# Fitting a minibinder to a SET domain-containing protein

The binder covers a helix on a SET domain-containing protein from Perkinsus olseni, along with neighbouring strands and loops. This surface mixes exposed hydrophobic side chains with arginines and lysines.

Target sequence: MDDLTWPREGLYAAASGLPQCGLGLFTAVRRRSGEEICSYHGRVLHGNPPKDADRTYLMRLAASVYVDAAEDLSAPGRYINDCRNSEYHNVRFDKRPQESRAVVIATREINEGGELFADYGVLYWAGWRLMHPGQRLAKLS

Starting binder, 68 residues: MIKFKNKKEKKAYKIIKKILKKSFEEGEEDEKEFEEFSKKVYEEIKKNRLKNFDDISEDDILEFYKSL

A model of the two together, with the target as the first chain:
Amino acid sequence: MDDLTWPREGLYAAASGLPQCGLGLFTAVRRRSGEEICSYHGRVLHGNPPKDADRTYLMRLAASVYVDAAEDLSAPGRYINDCRNSEYHNVRFDKRPQESRAVVIATREINEGGELFADYGVLYWAGWRLMHPGQRLAKLS
Amino acid sequence: MIKFKNKKEKKAYKIIKKILKKSFEEGEEDEKEFEEFSKKVYEEIKKNRLKNFDDISEDDILEFYKSL
């Protein structure tokens, strides 16, 4: 099974243009603003995550409802990076707690071959920095 | 520039900045980016109704950091 392509969604993972970030998610087709692209899903958790939990792929859908894509390599949304530059953000997570997932929505036109970038939010990065002191965060200039 | 409603809010912002400053690598981001990031973190924490601004710690920020 090929964990790097999702032909039905028109997506593939490849080396990210974001320095030192490994894989990113790319569209094989042109996307229009507002277009539903794919799902962010995984293991559903209720309650607060443990203090020492790996939160890299953890998404809060609602109060005390989370989805963790860390071990679901088939979920394409887990490869979406945050370039930390609003000029290049081109998707958003539309949270669907009743469906135990989020949907990835294009926020602007994305050309074929374009990398998908979402704004994770400042609380994600605040927590990430506290858990990874001294590590440099990549961004697009 | 943040305008604070009272002394507790100003103290909370300073505590949050101090905590965040410890995790930033010097020279990695300029002072303007750090101030803007700190302001956004404070405003998000305030929106989530921090119950005790006088007692903010790293653990409090980690508890508000839940996910994407």

Initially, the binder's three helices gather around the target helix V122 to M131, while its tail reaches target L58, M59 and R60. Each candidate makes replacements in the parent sequence, the best binder so far. All structures and effects on binding here are computed, not measured.

## 1. K40W/N48W/E58Y/S67W

Does K40W/N48W/E58Y/S67W improve binding to the target?

Prediction: No, it makes binding worse. In the parent, binder K40, E58 and S67 touch target V122, L130 and M59/R60, respectively. The large aromatic replacements may crowd the interface, but the candidate cannot be placed reliably.

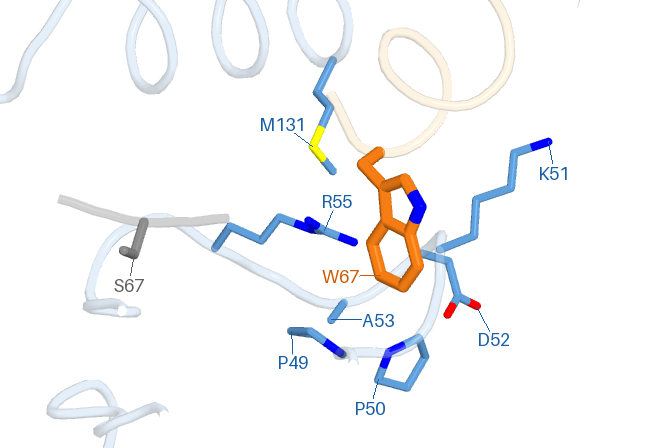
S67W, laid onto the parent's pose near target K51, R55 and M131, with the old side chain gray, the new one orange and target residues blue. The close-ups each come from a single predicted structure, whose polar contacts are dashed; the text follows the consensus of the predictions, so the two can differ.

## 2. S23A/E44A/I61V

Does S23A/E44A/I61V impair binding to the target?

Prediction: Yes, binding is impaired. Binder S23 and I61 originally meet target L130, and binder E44 lies against target V122 and L123. Shortening all three may cost packing, though no dependable structure confirms this.

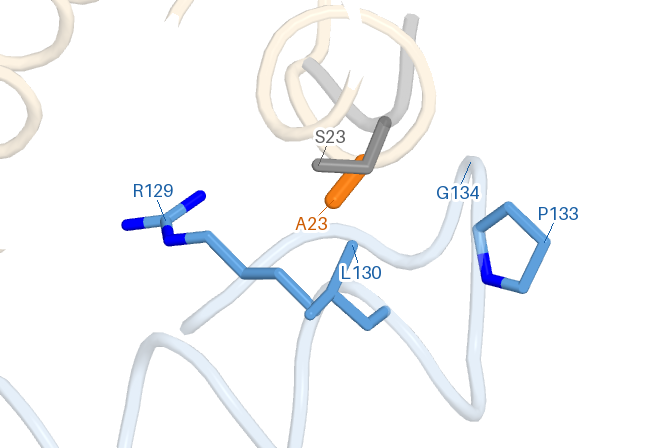
S23A beside target R129, L130, P133 and G134.

## 3. S23D/E25I/E44R/S67A

Is complex formation favoured or disfavoured by S23D/E25I/E44R/S67A?

Prediction: Disfavoured. The binder gains a charge where S23 meets target L130 and reverses one beside target V122 and L123. Its new placement is uncertain, leaving the cause open.

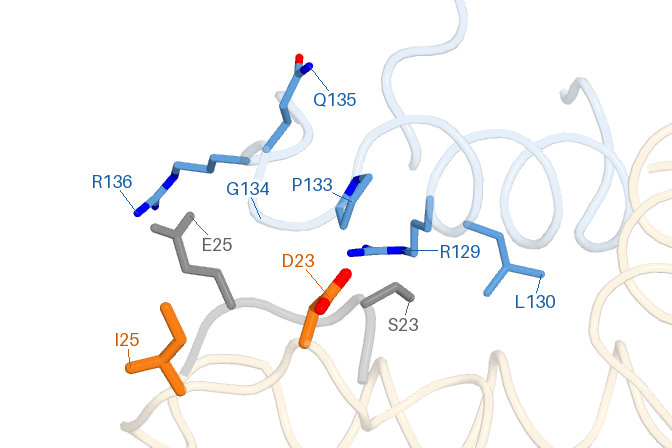
S23D/E25I, laid onto the parent's pose near target R129, L130 and G134.

## 4. F37M

Does F37M improve binding to the target?

Prediction: Yes. In the binder's second helix, M37 keeps the phenylalanine's contacts with target V122, W125 and A126 and adds R129. Binder E33 gains salt bridges to target R84 and R129, while binder E29 loses its bridge to the latter and V41 loosens. Flexible methionine may fit this helix face better than a rigid ring. F37M is carried forward.

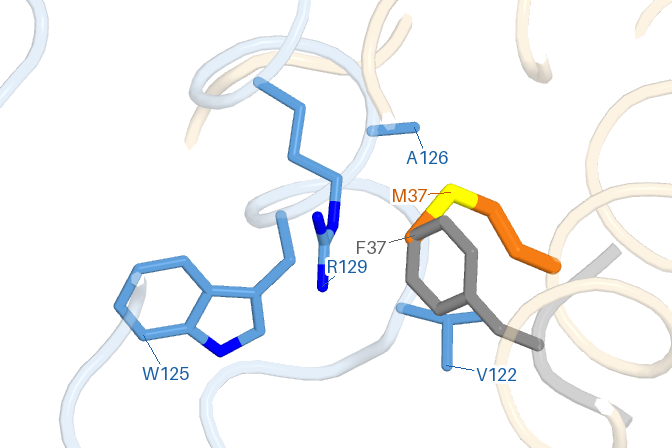
F37M against target V122, W125, A126 and R129.

## 5. Y65R/K66A

Does Y65R/K66A impair binding to the target?

Prediction: No; binding is left about intact. Binder Y65 only grazes the target helix, so there may be little to lose. Its arginine replacement meets target L123 and R55, despite the latter's like charge. Binder position 66 trades target R55 and G127 for Y66. The parent sequence stays.

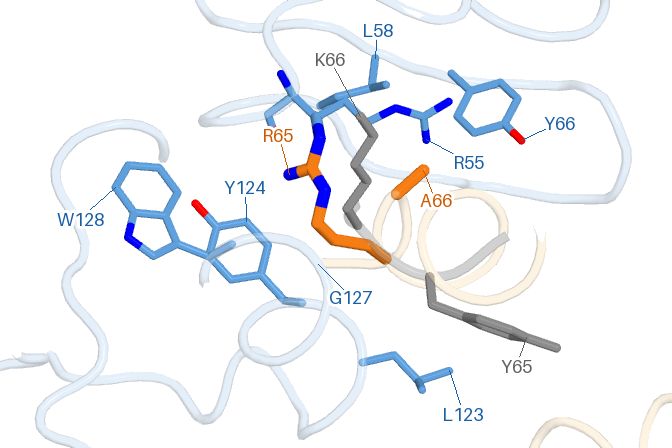
Y65R/K66A near target R55, Y66 and L123.

## 6. N48R/Y65R/L68N

Is complex formation favoured or disfavoured by N48R/Y65R/L68N?

Prediction: Neither; formation is essentially unaffected. Binder L68 fills a hydrophobic pocket formed by target Y40, M59, Y120 and Y124, whereas polar asparagine hydrogen-bonds to the backbone of target D119. The binder shifts, bringing its R65 onto target L58, M59 and Y66 and its R48 onto target L123, which may compensate. The parent is kept.

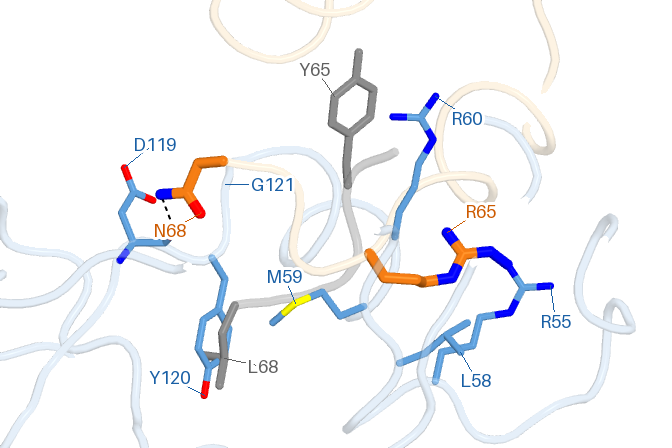
L68N and Y65R near target L58, M59 and D119, with the old binder laid onto the new pose.

## 7. E36I/V41Y/E63W/L68Q

Does E36I/V41Y/E63W/L68Q improve binding to the target?

Prediction: No, it makes binding far worse. Binder E36, V41 and E63 only brush the target, while L68 occupies the pocket. A polar terminal residue combined with added bulk elsewhere may be responsible, but no trustworthy arrangement emerges.

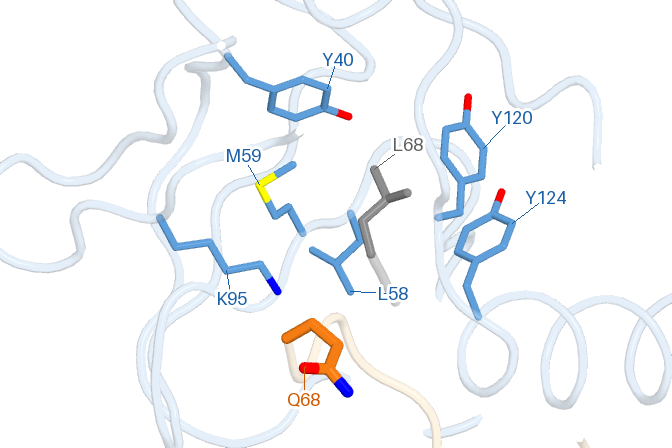
L68Q, laid onto the parent's pose among target Y40, M59, Y120 and Y124.

## 8. F24S/E25Q/E28L/K66L

Does F24S/E25Q/E28L/K66L impair binding to the target?

Prediction: Yes, binding is impaired. Target R129 loses the ring of binder F24 and salt bridges from binder E28 and E33, though it regains one from E29. New contacts, including binder Q25 with the target Q135 backbone and binder L66 with target M131, apparently cannot make up the difference.

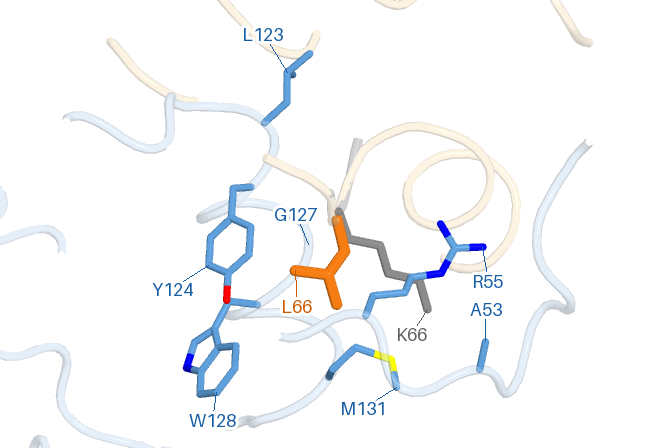
K66L near target R55, G127 and M131.

## 9. E25K/L62I/S67I

Is complex formation favoured or disfavoured by E25K/L62I/S67I?

Prediction: Strongly favoured. Where binder S67 only rests on target Y66, I67 enters the pocket, touching target M59, F93, Y120 and Y124 and pairing its backbone with target L58 and R60. It largely takes over from binder L68, plausibly because branched, hydrophobic isoleucine suits both burial and a strand-like backbone.

Binder K25 still meets target G134, binder I62 adds target K51, and binder D30 gains a salt bridge to target R136. All three replacements are carried forward.

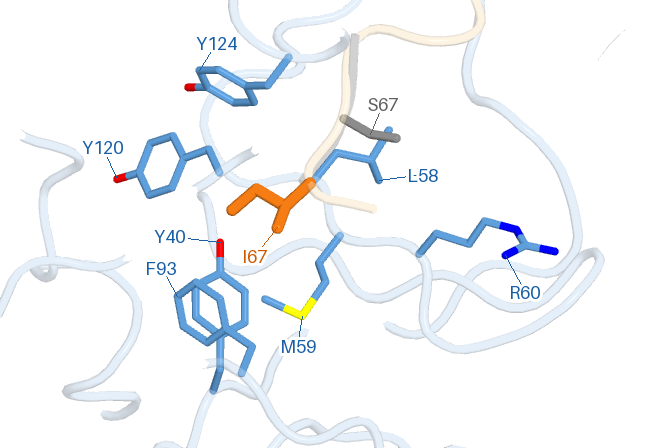
S67I among target M59, F93, Y120 and Y124.

## 10. I67S

Does I67S improve binding to the target?

Prediction: No, it makes binding far worse. Serine lacks the hydrophobic bulk that binder I67 buries against target M59, F93, Y120 and Y124, and the model no longer settles on a clear complex. This single reversal shows how much the parent's predicted binding depends on I67.

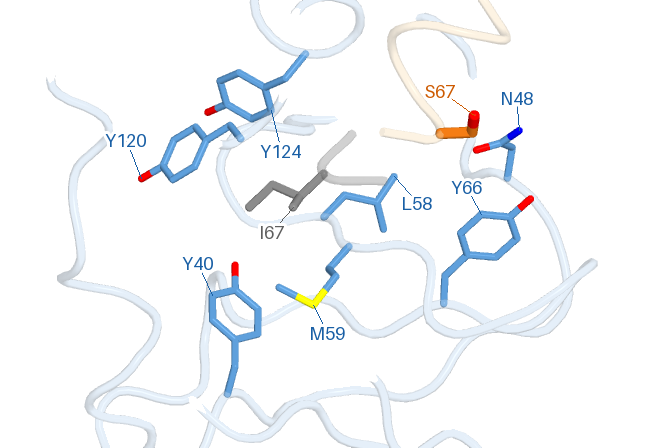
I67S, laid onto the parent's pose near target M59, Y120 and Y124.

## 11. E33D/M37E/I67F

Does E33D/M37E/I67F impair binding to the target?

Prediction: Yes, severely. Binder F67 only skims the pocket and loses the backbone pairing, suggesting that shape matters as well as hydrophobicity. Binder E37 takes over the salt bridges to target R84 and R129 but leaves W125 and A126, while binder D33 turns to target K139. The blame cannot be assigned to one replacement.

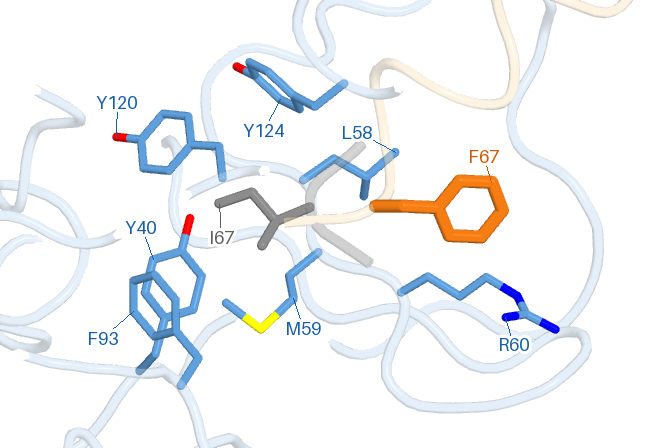
I67F near target R60, Y120 and Y124.

## 12. D59K/I62L/K66P/I67S

Is complex formation favoured or disfavoured by D59K/I62L/K66P/I67S?

Prediction: Disfavoured. D59K removes a salt bridge to target K51, and I67S gives up the pocket and backbone pairing. Binder L68 returns to target M59, Y120 and Y124, which may explain why the loss is milder than with I67S alone.

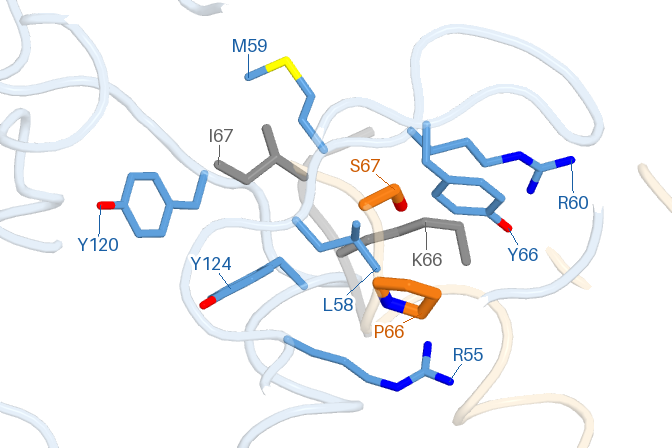
I67S and K66P near target R55, L58 and Y124.

## 13. S23A/N48R/F64M/Y65R

Does S23A/N48R/F64M/Y65R improve binding to the target?

Prediction: Yes. Binder R65 retains most of the tyrosine's packing and adds hydrogen bonds to the side chain and backbone of target Y124. Binder A23 stays against target R129 and L130, and binder L20 and E58 also close on that leucine.

These gains may outweigh binder M64's lighter touch on target L123 and binder R48's proximity to the positive target R60 and K95. Y65R also appears in two neutral candidates and S23A in a losing one, so context probably matters. All four join the parent sequence.

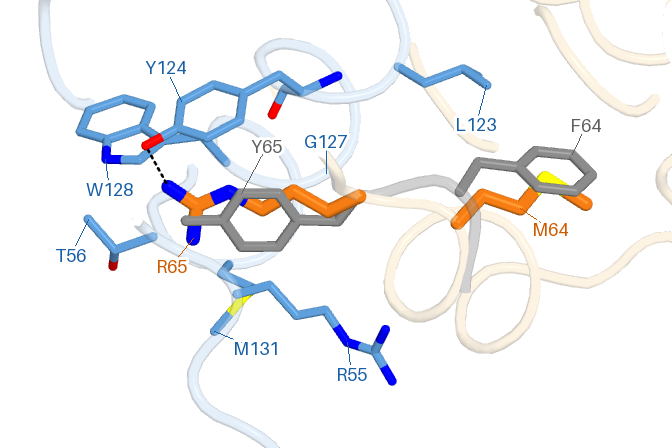
Y65R and F64M beside target R55, L123, Y124 and W128.

## 14. E44Y

Does E44Y impair binding to the target?

Prediction: Yes, binding is greatly impaired. E44, in the binder's second helix, lies against target L123. Tyrosine may be too bulky there, or the negative charge may matter; without a reliable structure, the contacts do not explain so large a loss.

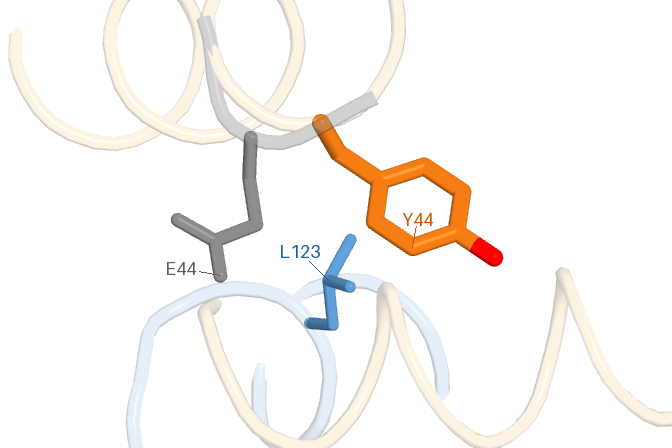
E44Y, laid onto the parent's pose beside target L123.

## 15. F24A

Is complex formation favoured or disfavoured by F24A?

Prediction: Strongly disfavoured. The ring of binder loop residue F24 rests on target R129, a contact alanine cannot keep. Binder E33 also loses its bridge to that arginine, and binder M37 leaves target W125. The ring probably helps organise this whole cluster.

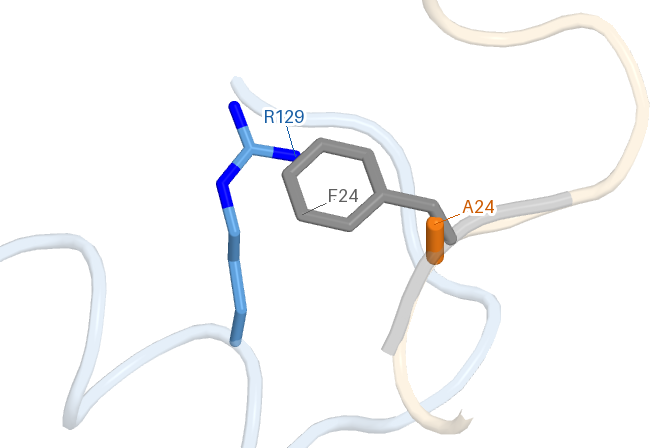
F24A beside target R129.

## 16. L68I

Does L68I improve binding to the target?

Prediction: No, it makes binding worse. The binder's terminal residue keeps its backbone hydrogen bonds to target K95 and Y120 but loses its packing against target F93 and Y120. Isoleucine branches closer to the backbone and seemingly fits these rings less well.

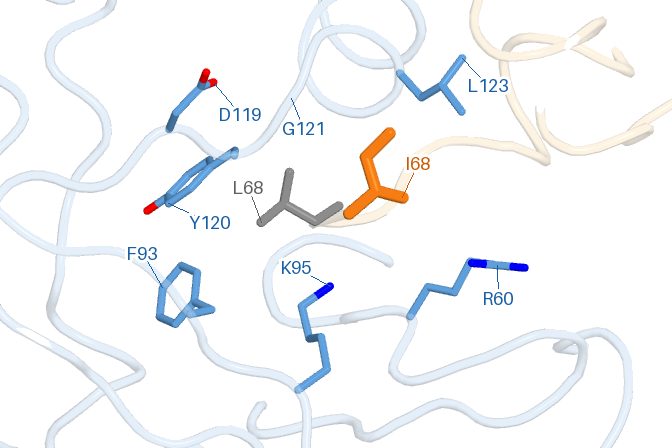
L68I near target F93, K95 and Y120.

## 17. I45L/K66A

Does I45L/K66A impair binding to the target?

Prediction: No, it improves binding. Binder L45 reaches target L123, where isoleucine has no lasting contact. Binder A66 stays on target L58 but leaves R60, and removing a positive charge here may ease repulsion. The backbones of binder E63 and R65 gain hydrogen bonds to target N48 and R55, respectively. Neither replacement is tested alone, and both are kept.

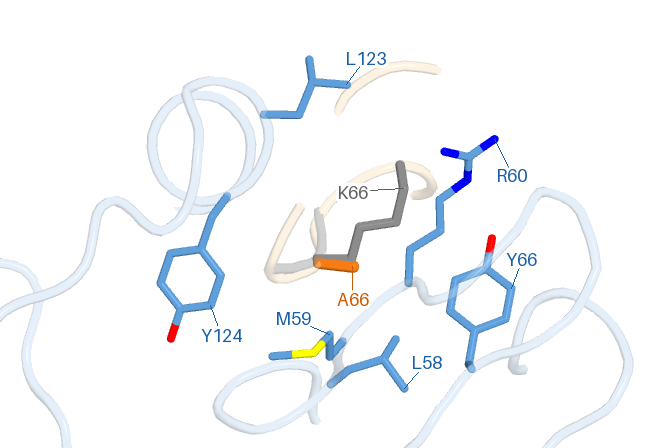
K66A near target L58 and R60.

## What does this target want from a binder?

The best design carries S23A/E25K/F37M/I45L/N48R/L62I/F64M/Y65R/K66A/S67I and is predicted to bind far better than the starting binder.

Final sequence: MIKFKNKKEKKAYKIIKKILKKAFKEGEEDEKEFEEMSKKVYEELKKRRLKNFDDISEDDIIEMRAIL

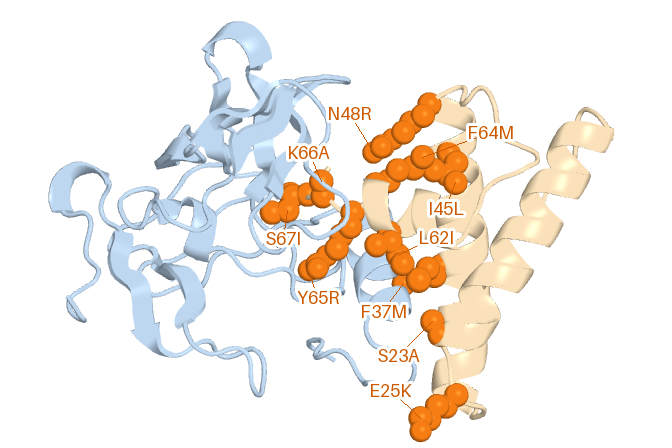
The final complex, with the target pale blue, the binder pale orange and side chains that differ from the start as orange spheres.

In the binder's tail, the predictions favour isoleucine at 67, filling the pocket of target Y40, M59, F93, Y120 and Y124 while its backbone pairs with target L58 and R60. Leucine is preferred beside it at 68. Arginine at 65, hydrogen-bonded to target Y124, and alanine at 66 also fit, though they are supported only in combinations.

Along the target helix, the predictions favour binder F24 on target R129 and flexible methionine at 37 on target W125 and A126, with binder E33 and D30 pairing with nearby target arginines. Mostly aliphatic binder side chains cover the target's exposed leucines: V41, L45 and M64 around target L123, and I19, L20, A23, I61 and I62 around target L130.

Single replacements in the binder argue against serine at 67, alanine at 24, tyrosine at 44 and, less strongly, isoleucine at 68. Phenylalanine at 67, glutamate at 37 and several bulky aromatics added at once also fare poorly in the predictions, although their individual effects remain unresolved.